Designing an antibody Fv against a bacterial SPOR domain-containing protein

The target is a bacterial SPOR domain-containing protein, and the sequence used may represent just one domain of it.

Target sequence: MPDAVKSRYVIQLERPGERVDMEFVRALLGGTGVELDAEYGPVPVNPGLGRFVVRGFASPEARALAERIPGIKFFADARQQPVD

The site spans helical surfaces around Phe24–Leu28 and Leu65–Arg68, the loop from Gly30 to Glu35, and nearby Arg15, Glu18, Ile69 and Pro70. The binder is an antibody Fv.

Starting design: VH: QVQLTESGPGLVAPSQSLSITCTVSGFSLSSVKLHWVRQPPGKGLEWLVVILEKGTAIYNSALKSRLSISKDNSKSQVFLKMNSLQTDDTAMYYCARQYPVMYWGQGTTLTVSS VL: DIELTQSPATLSVTPGDSVSLSCRASQSVSDDLHWYQQKSHESPRLLIKYEKTRVSGIPSRFSGSGSGTDFTLSINSVETEDFGMYFCQQEKKFPLTFGGGTKLEIK

Folding the sequences together gives this model.
Amino acid sequence: MPDAVKSRYVIQLERPGERVDMEFVRALLGGTGVELDAEYGPVPVNPGLGRFVVRGFASPEARALAERIPGIKFFADARQQPVD
Amino acid sequence: QVQLTESGPGLVAPSQSLSITCTVSGFSLSSVKLHWVRQPPGKGLEWLVVILEKGTAIYNSALKSRLSISKDNSKSQVFLKMNSLQTDDTAMYYCARQYPVMYWGQGTTLTVSS
Amino acid sequence: DIELTQSPATLSVTPGDSVSLSCRASQSVSDDLHWYQQKSHESPRLLIKYEKTRVSGIPSRFSGSGSGTDFTLSINSVETEDFGMYFCQQEKKFPLTFGGGTKLEIK
């Protein structure tokens, strides 16, 4: 059942010891339905902890699936008004 | 060296249950997604299930009532159980590691026949 | 579920011909689309990941194009070792799904 509404998020991943590039992030989130912003990131926040951020759009269902992946956290993107 | 080896009973009767095992080496199951995919003889590929890094499973909804997956990270093994077998469950069964893309085992044949 | 429709079902060609294989998705998969080759009695082999990225070791005669719902695998100057089945697969949304395949056979 497709969700009608997607919101924009900053998506933090914490993956110590991994080489985090956009291909890694796409594979990590594969199957969830998250739509990544290909022109943003991954931006290092704390490389010592393997912490990076990306941006993307997700339905509530896609977010719930993605948050089951170790080290994934979603934060609201300040520019997500109005909701798409 | 990355290896995935599927093993199972080969031949089972209809209505019985199946357990097949994927034994892996060269990587840790706790850091990857592990998929099961099947292919009936002469036909296309059907995705069955993935077990995520933390052990949560996502099943193909068409088969969810008959499938369960589990893993034992310390034994480097993933287990697929399928209940209520029918003759159209006859197929090659593959396990595949995703990290980041799929790497496939050689498969094991299951024949469901009286 | 995202349905992938491959066409044609069969391509009969002579070595040296160039061919295009089509994969159409029932809804957008962005570029989360992969192409596999499968020869008789073998497991699938990944050729192209994420719509256009050739996997290491895959000959340059293979290329991918398209986006969203319409995707093409191209093989320039088919070689005898290229005959077999070709499948597309989407990784956008669970359940992961495969196309029905295109058989590339010698004419």
């Amino acid at each position: 059942m497709p969700d009608a509404v997607k919101s924009r998020y900053v998506i933090q991943l914490e993956r110590p010891g991994e080489r985090v590039d956009m291909e890694f992030v796409r594979a990590l989130l594969g199957g969830t339905g998250v739509e990544l912003d290909a022109e943003y990131g991954p931006v290092p926040v704390n490389p010592g902890l393997g912490r990076f951020v990306v941006r993307g759009f997700a339905s509530p269902e896609a977010r719930a699936l993605a948050e089951r992946i170790p080290g994934i956290k979603f934060f609201a993107d300040a520019r997500q008004q109005p909701v798409d | 060296q990355v290896q995935l080896t599927e093993s199972g009973p080969g031949l089972v009767a209809p209505s019985q249950s199946l357990s097949i095992t994927c034994t892996v080496s060269g990587f840790s199951l706790s850091s990857v997604k592990l998929h099961w995919v099947r292919q009936p003889p002469g036909k296309g590929l059907e995705w069955l299930v993935v077990i995520l890094e933390k052990g949560t499973a996502i099943y193909n909804s068409a088969l969810k009532s008959r499938l369960s997956i589990s893993k034992d990270n310390s034994k480097s093994q993933v287990f697929l159980k399928m209940n209520s077998l029918q003759t159209d469950d006859t197929a090659m069964y593959y396990c595949a590691r995703q990290y980041p893309v799929m790497y496939w085992g050689q498969g094991t044949t299951l024949t469901v026949s009286s | 579920d995202i349905e992938l429709t491959q066409s044609p079902a069969t391509l009969s060609v002579t070595p040296g011909d160039s061919v295009s294989l089509s994969c159409r998705a029932s809804q957008s998969v962005s570029d989360d689309l992969h192409w596999y080759q499968q020869k008789s009695h073998e497991s699938p082999r990944l050729l192209i990941k994420y719509e256009k990225t050739r996997v290491s070791g895959i000959p340059s005669r293979f290329s991918g194009s398209g986006s969203g719902t319409d995707f093409t695998l191209s093989i320039n100057s088919v070689e005898t070792e290229d005959f077999g089945m070709y499948f597309c697969q989407q990784e956008k949304k669970f359940p992961l799904t495969f196309g029905g395949g295109t058989k590339l056979e010698i004419k």

Heavy- and light-chain residues carry the prefixes H: and L: and are numbered sequentially along each chain; unprefixed residues belong to the target. Each variant is built on and compared with the best design so far, called the reference. All structures and binding outcomes here are computed, not measured.

1. H:Ser31Trp is a better predicted binder and becomes the reference. The serine in CDR-H1 only grazes Arg15, whereas tryptophan packs against Arg15 and Pro70, and its backbone hydrogen-bonds to Arg15. A broad indole suits both an arginine side chain and a proline ring, which probably explains the gain.

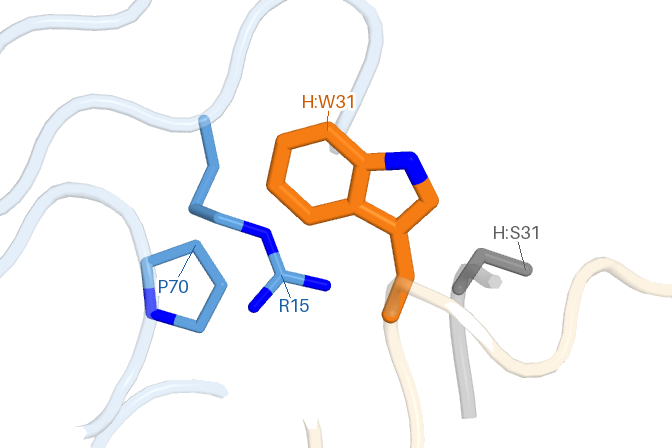
H:Ser31Trp with Arg15 and Pro70; in the close-ups the old side chain is gray, the new one orange and target residues blue. These views use one predicted model apiece and draw its polar contacts as dashes; the text counts only contacts that most of the models share.

2. H:Pro100Phe leaves predicted binding essentially unchanged, so the reference stands. The CDR-H3 proline hardly reaches Ala27. Phenylalanine packs against Glu23 and Phe24, and H:Lys33 picks up Ile69, but the extra contact brings no evident benefit.

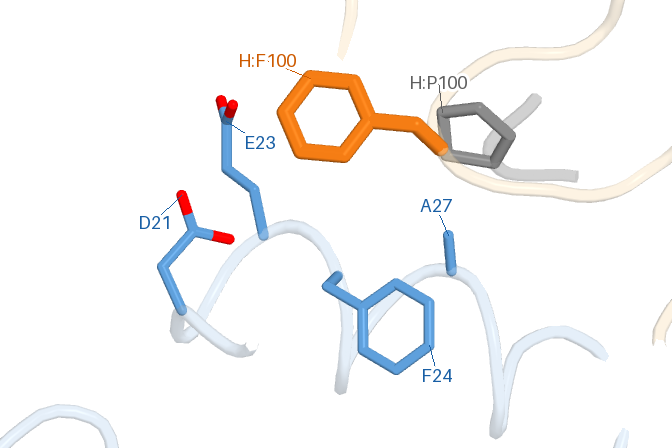
H:Pro100Phe with Asp21, Glu23, Phe24 and Ala27.

3. H:Leu52Glu is predicted to be strongly deleterious and is dropped. This CDR-H2 leucine only brushes Leu65, yet with glutamate the complex cannot be placed with confidence. So slight a contact does not explain the result; the leucine may support its own loop or provide a nonpolar surface where a charge is costly.

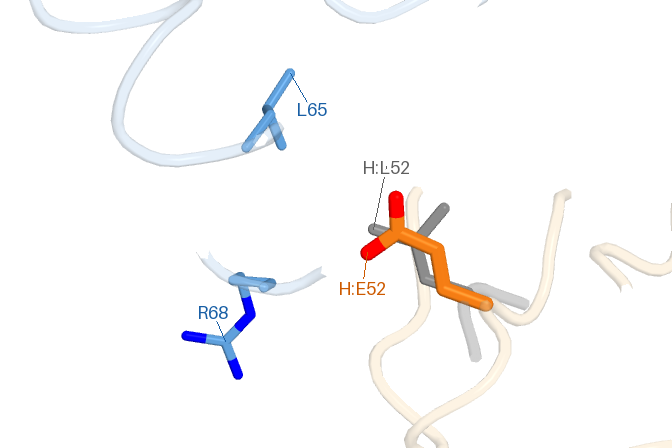
H:Leu52Glu overlaid on the reference pose, with Leu65 and Arg68.

4. H:Lys54Arg/L:Lys92Leu gives a predicted gain, and both mutations are carried forward. In CDR-H2, arginine packs on Pro70 as lysine did. In CDR-L3, L:Lys92 forms a salt bridge with Glu35 but also lies near the like charge of Lys6. Leucine gives up both, packs against Gly33, and extends the backbone hydrogen bonding from Gly33 to Gly31 and Thr32. H:Lys33 also gains contact with Ile69. Closer main-chain pairing is a plausible cause, though the two mutations are not separated.

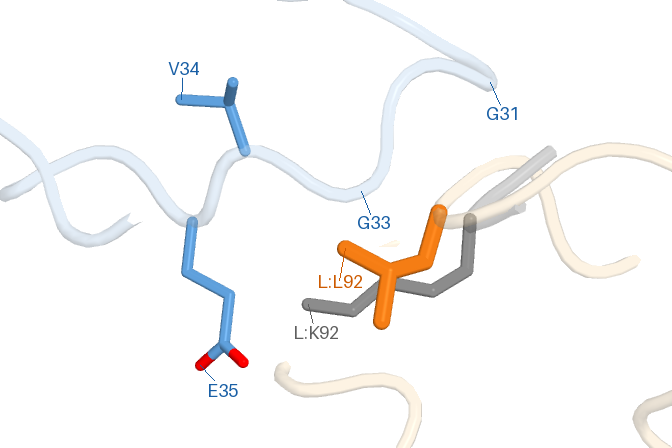
L:Lys92Leu with Gly31, Gly33, Val34 and Glu35.

5. H:Leu52Thr/L:Phe94Leu is a much poorer predicted binder, and neither mutation is kept. In the reference, L:Phe94 of CDR-L3 pairs its backbone with Gly31 and packs against Gly31 and Leu65, while H:Leu52 lies at the edge of Leu65. The variant has no reliable docked arrangement. Both mutations shrink hydrophobic side chains near Leu65, and either could be responsible.

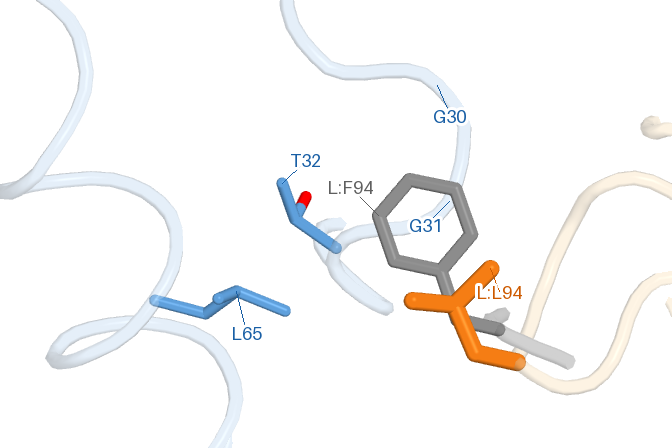
L:Phe94Leu overlaid on the reference pose, with Gly30, Gly31, Thr32 and Leu65.

6. H:Arg54Asp is predicted to be neutral, and arginine stays. Aspartate leaves Pro70 to pack against Arg68 and form a salt bridge with it, while H:Lys33 loses Ile69. The complementary charge seems only to compensate for the packing given up.

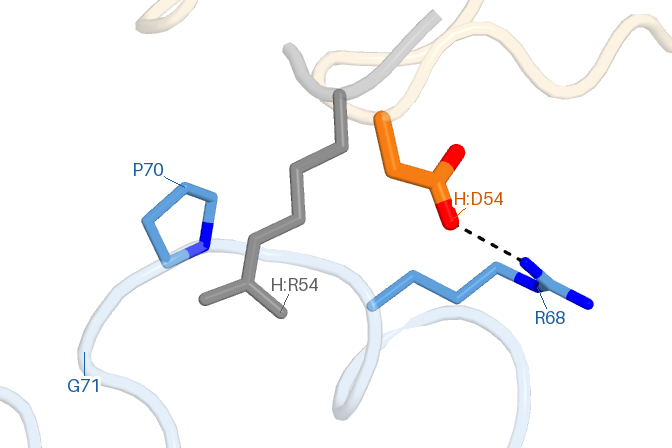
H:Arg54Asp with Arg68, Pro70 and Gly71.

7. With H:Glu53Asp, predicted binding is reduced, and the reference is retained. This CDR-H2 glutamate packs against Ile69 and Pro70. The shorter aspartate forms a salt bridge with Arg15 instead, and H:Trp31 loses its packing on Arg15 and Pro70 along with its hydrogen bond. H:Lys33 gains a hydrogen bond to the Ala27 backbone and H:Pro100 meets Glu23, but these apparently cannot make up for the disrupted patch around the tryptophan.

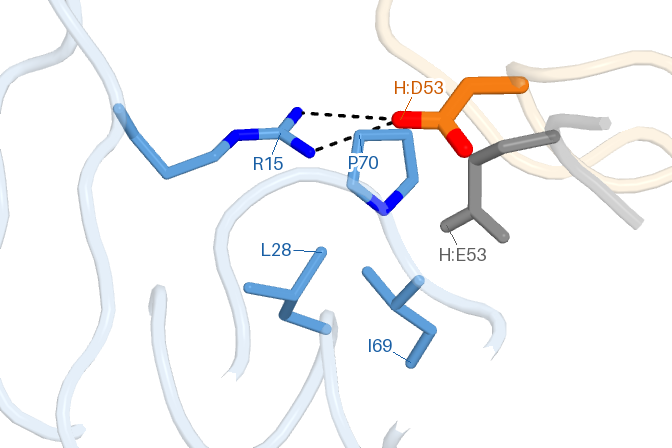
H:Glu53Asp with Arg15, Leu28, Ile69 and Pro70.

8. L:Leu92Ile/L:Phe94Leu brings a large predicted loss and is discarded. Both original residues pair with the backbone of the Gly31–Gly33 stretch, and without them no binding mode is predicted with confidence. A β-branched isoleucine could hinder that pairing, and leucine lacks the flat ring that covers Gly31. L:Phe94Leu is shared with variant 5, which casts suspicion on it without isolating it.

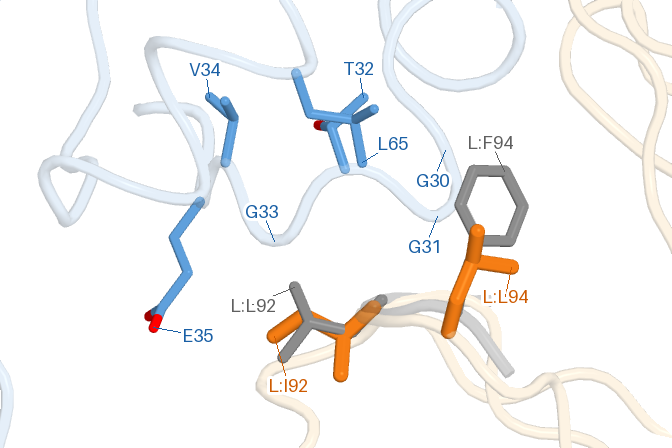
L:Leu92Ile/L:Phe94Leu overlaid on the reference pose, with the Gly30–Glu35 loop and Leu65.

9. H:Tyr99Gly makes no appreciable difference to predicted binding and is not adopted. The CDR-H3 tyrosine hydrogen-bonds to Glu18 and packs on Phe24, whereas glycine only skims Ala27. Elsewhere, H:Pro100 gains packing on Ala27 and L:Asp32 a salt bridge with Arg26, while L:Lys49 loses its packing on Glu23. These shifts may offset the missing ring, which appears dispensable in this background.

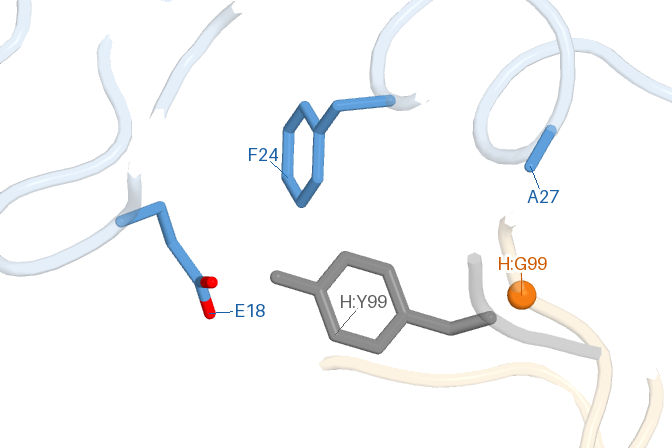
H:Tyr99Gly with Glu18, Phe24 and Ala27.

10. Predicted binding is improved by H:Val32Tyr, which joins the reference. The CDR-H1 valine has no persistent contact with the target, but tyrosine is long enough to hydrogen-bond to Glu18. Putting an idle position to use seems to outweigh the loss of the hydrogen bond from L:Tyr50 to the Ala27 backbone.

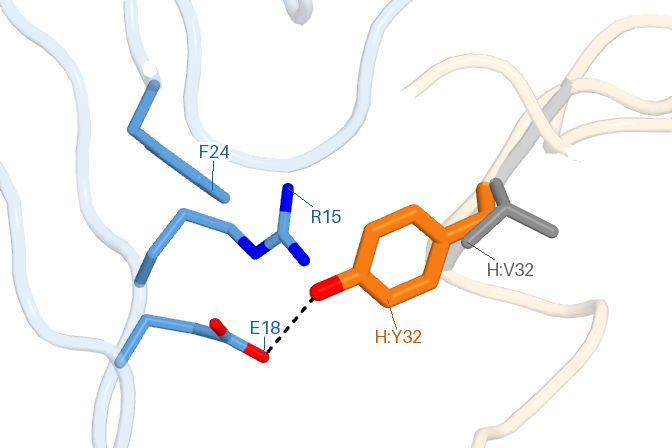
H:Val32Tyr with Arg15, Glu18 and Phe24.

11. H:Gln98Met/L:Phe94Ser sharply reduces predicted binding, so the reference stands. H:Gln98 in CDR-H3 hydrogen-bonds to the backbone of Ala27 and Gly30, which a methionine side chain cannot replicate. Serine, for its part, removes the ring that lies against Gly31 and Leu65. The docking becomes too uncertain to read new contacts, and the loss cannot be assigned to either mutation alone.

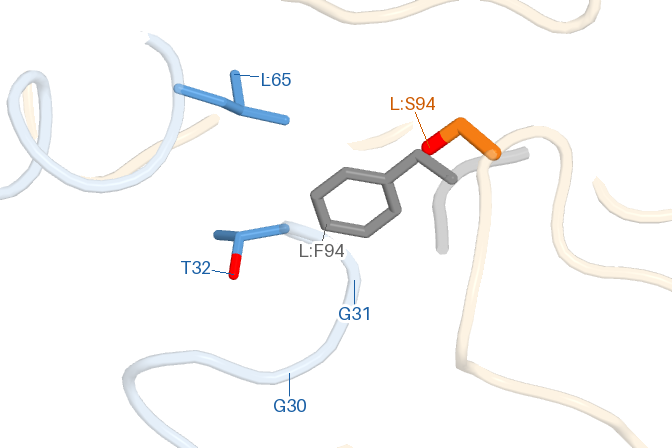
L:Phe94Ser overlaid on the reference pose, with Gly30, Gly31, Thr32 and Leu65.

12. H:Arg54Asp/L:Glu91Asp is predicted to be beneficial, and the pair is carried forward. H:Asp54 again trades Pro70 packing for a salt bridge with Arg68. In CDR-L3, L:Asp91 keeps the backbone hydrogen bond to Gly31 but lacks the glutamate's packing on Gly30, and L:Phe94 loses contact with Leu65. H:Arg54Asp alone was neutral on an earlier reference, so the shorter acid at L:91, or the combination, may matter. The contacts do not settle this.

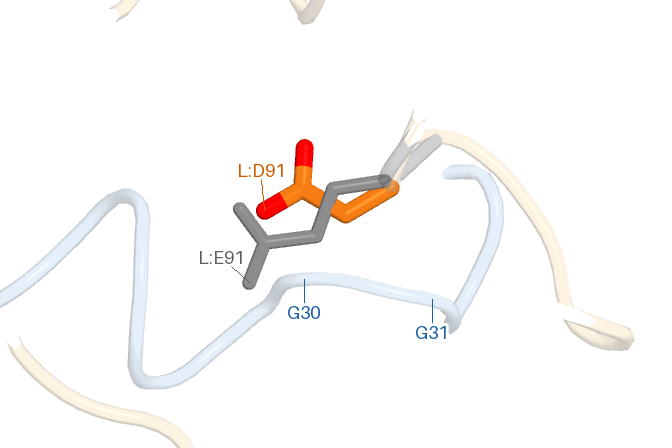
L:Glu91Asp with Gly30 and Gly31.

13. L:Tyr50Thr/L:Phe94Ala is a far poorer predicted binder and is set aside. Threonine in CDR-L2 still packs on Arg26, and alanine retains both the hydrogen bond and the packing with Gly31. L:Asp31 loses its salt bridge with Arg26, while L:Leu92 gains contact with Glu35 and L:Lys93 with Gly33. The lost salt bridge may contribute, as may the smaller surface buried once two aromatic rings are gone.

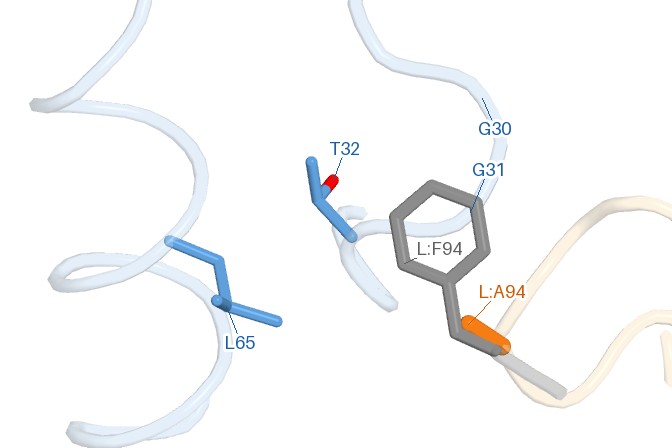
L:Phe94Ala with Gly30, Gly31, Thr32 and Leu65.

14. H:Ile58Leu is neutral for predicted binding, and isoleucine is retained. The CDR-H2 isoleucine packs against Leu65, which leucine only just reaches. The exact fit of this hydrophobic contact seems to matter little.

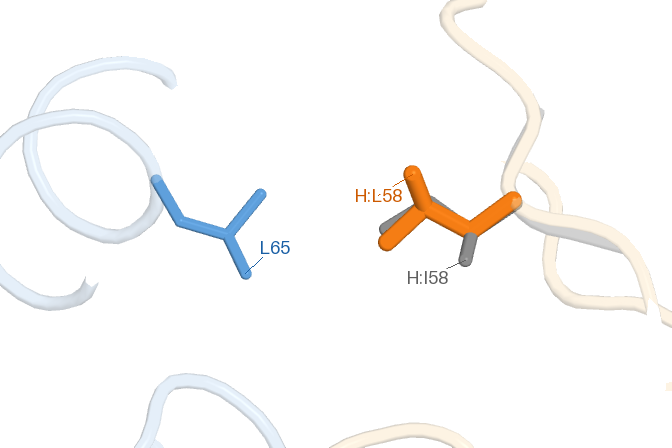
H:Ile58Leu with Leu65.

15. With L:Leu92Asn, predicted binding is about the same, and leucine stays. Asparagine keeps the backbone hydrogen bond to Gly33 but loses those to Gly31 and Thr32, and packing on Gly33 passes to L:Lys93. Neither a hydrophobic side chain here nor the full backbone pairing appears essential.

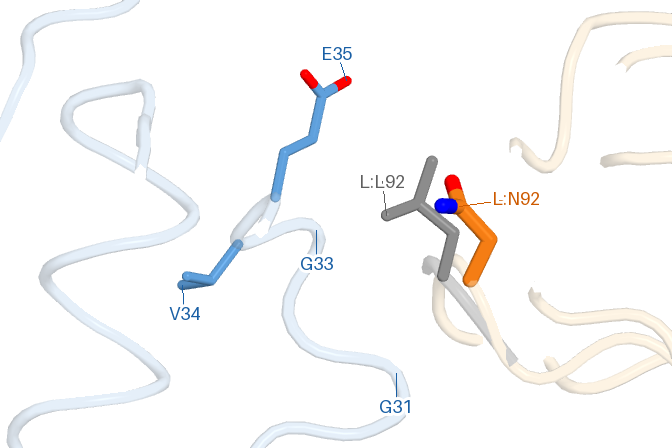
L:Leu92Asn with Gly31, Gly33, Val34 and Glu35.

The best design is variant 12, which differs from the start by H:Ser31Trp/H:Val32Tyr/H:Lys54Asp/L:Glu91Asp/L:Lys92Leu. It is a far better predicted binder than the starting Fv, and its interface is modelled with confidence.

Final design: VH: QVQLTESGPGLVAPSQSLSITCTVSGFSLSWYKLHWVRQPPGKGLEWLVVILEDGTAIYNSALKSRLSISKDNSKSQVFLKMNSLQTDDTAMYYCARQYPVMYWGQGTTLTVSS VL: DIELTQSPATLSVTPGDSVSLSCRASQSVSDDLHWYQQKSHESPRLLIKYEKTRVSGIPSRFSGSGSGTDFTLSINSVETEDFGMYFCQQDLKFPLTFGGGTKLEIK

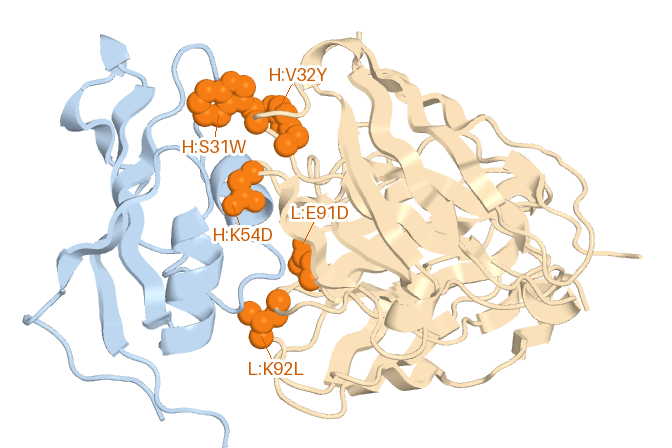
The whole final complex, with the target pale blue, the binder pale orange and the side chains that differ from the start as orange spheres.

Against this target, the predictions favor large aromatics in CDR-H1: tryptophan at H:31 across Arg15 and Pro70, and tyrosine at H:32 reaching Glu18 and Phe24. Beside them, H:53 does better with glutamate, which packs on Ile69 and Pro70, than with aspartate. These preferences each rest on a single mutation.

The target's exposed backbone is met by H:Lys33 at Leu28, H:Gln98 at Ala27 and Gly30, and the CDR-L3 main chain along Gly31–Gly33. In CDR-L3 the favored arrangement is aspartate at L:91, uncharged leucine or asparagine at L:92, and phenylalanine at L:94. Complementary charges surround this core, with L:Asp31 and L:Asp32 at Arg26, L:Lys49 at Glu23 and H:Asp54 at Arg68, although a new salt bridge alone does not ensure a predicted gain. H:58, H:99 and H:100 tolerate the substitutions tried.

The predictions argue against polar or charged replacements for H:Leu52, against shortening H:Glu53, and against giving up the ring of L:Phe94. Every variant lacking that ring shows a large predicted loss, though always alongside a second mutation, so H:Gln98 and L:Tyr50 are also best preserved and isoleucine at L:92 treated with caution.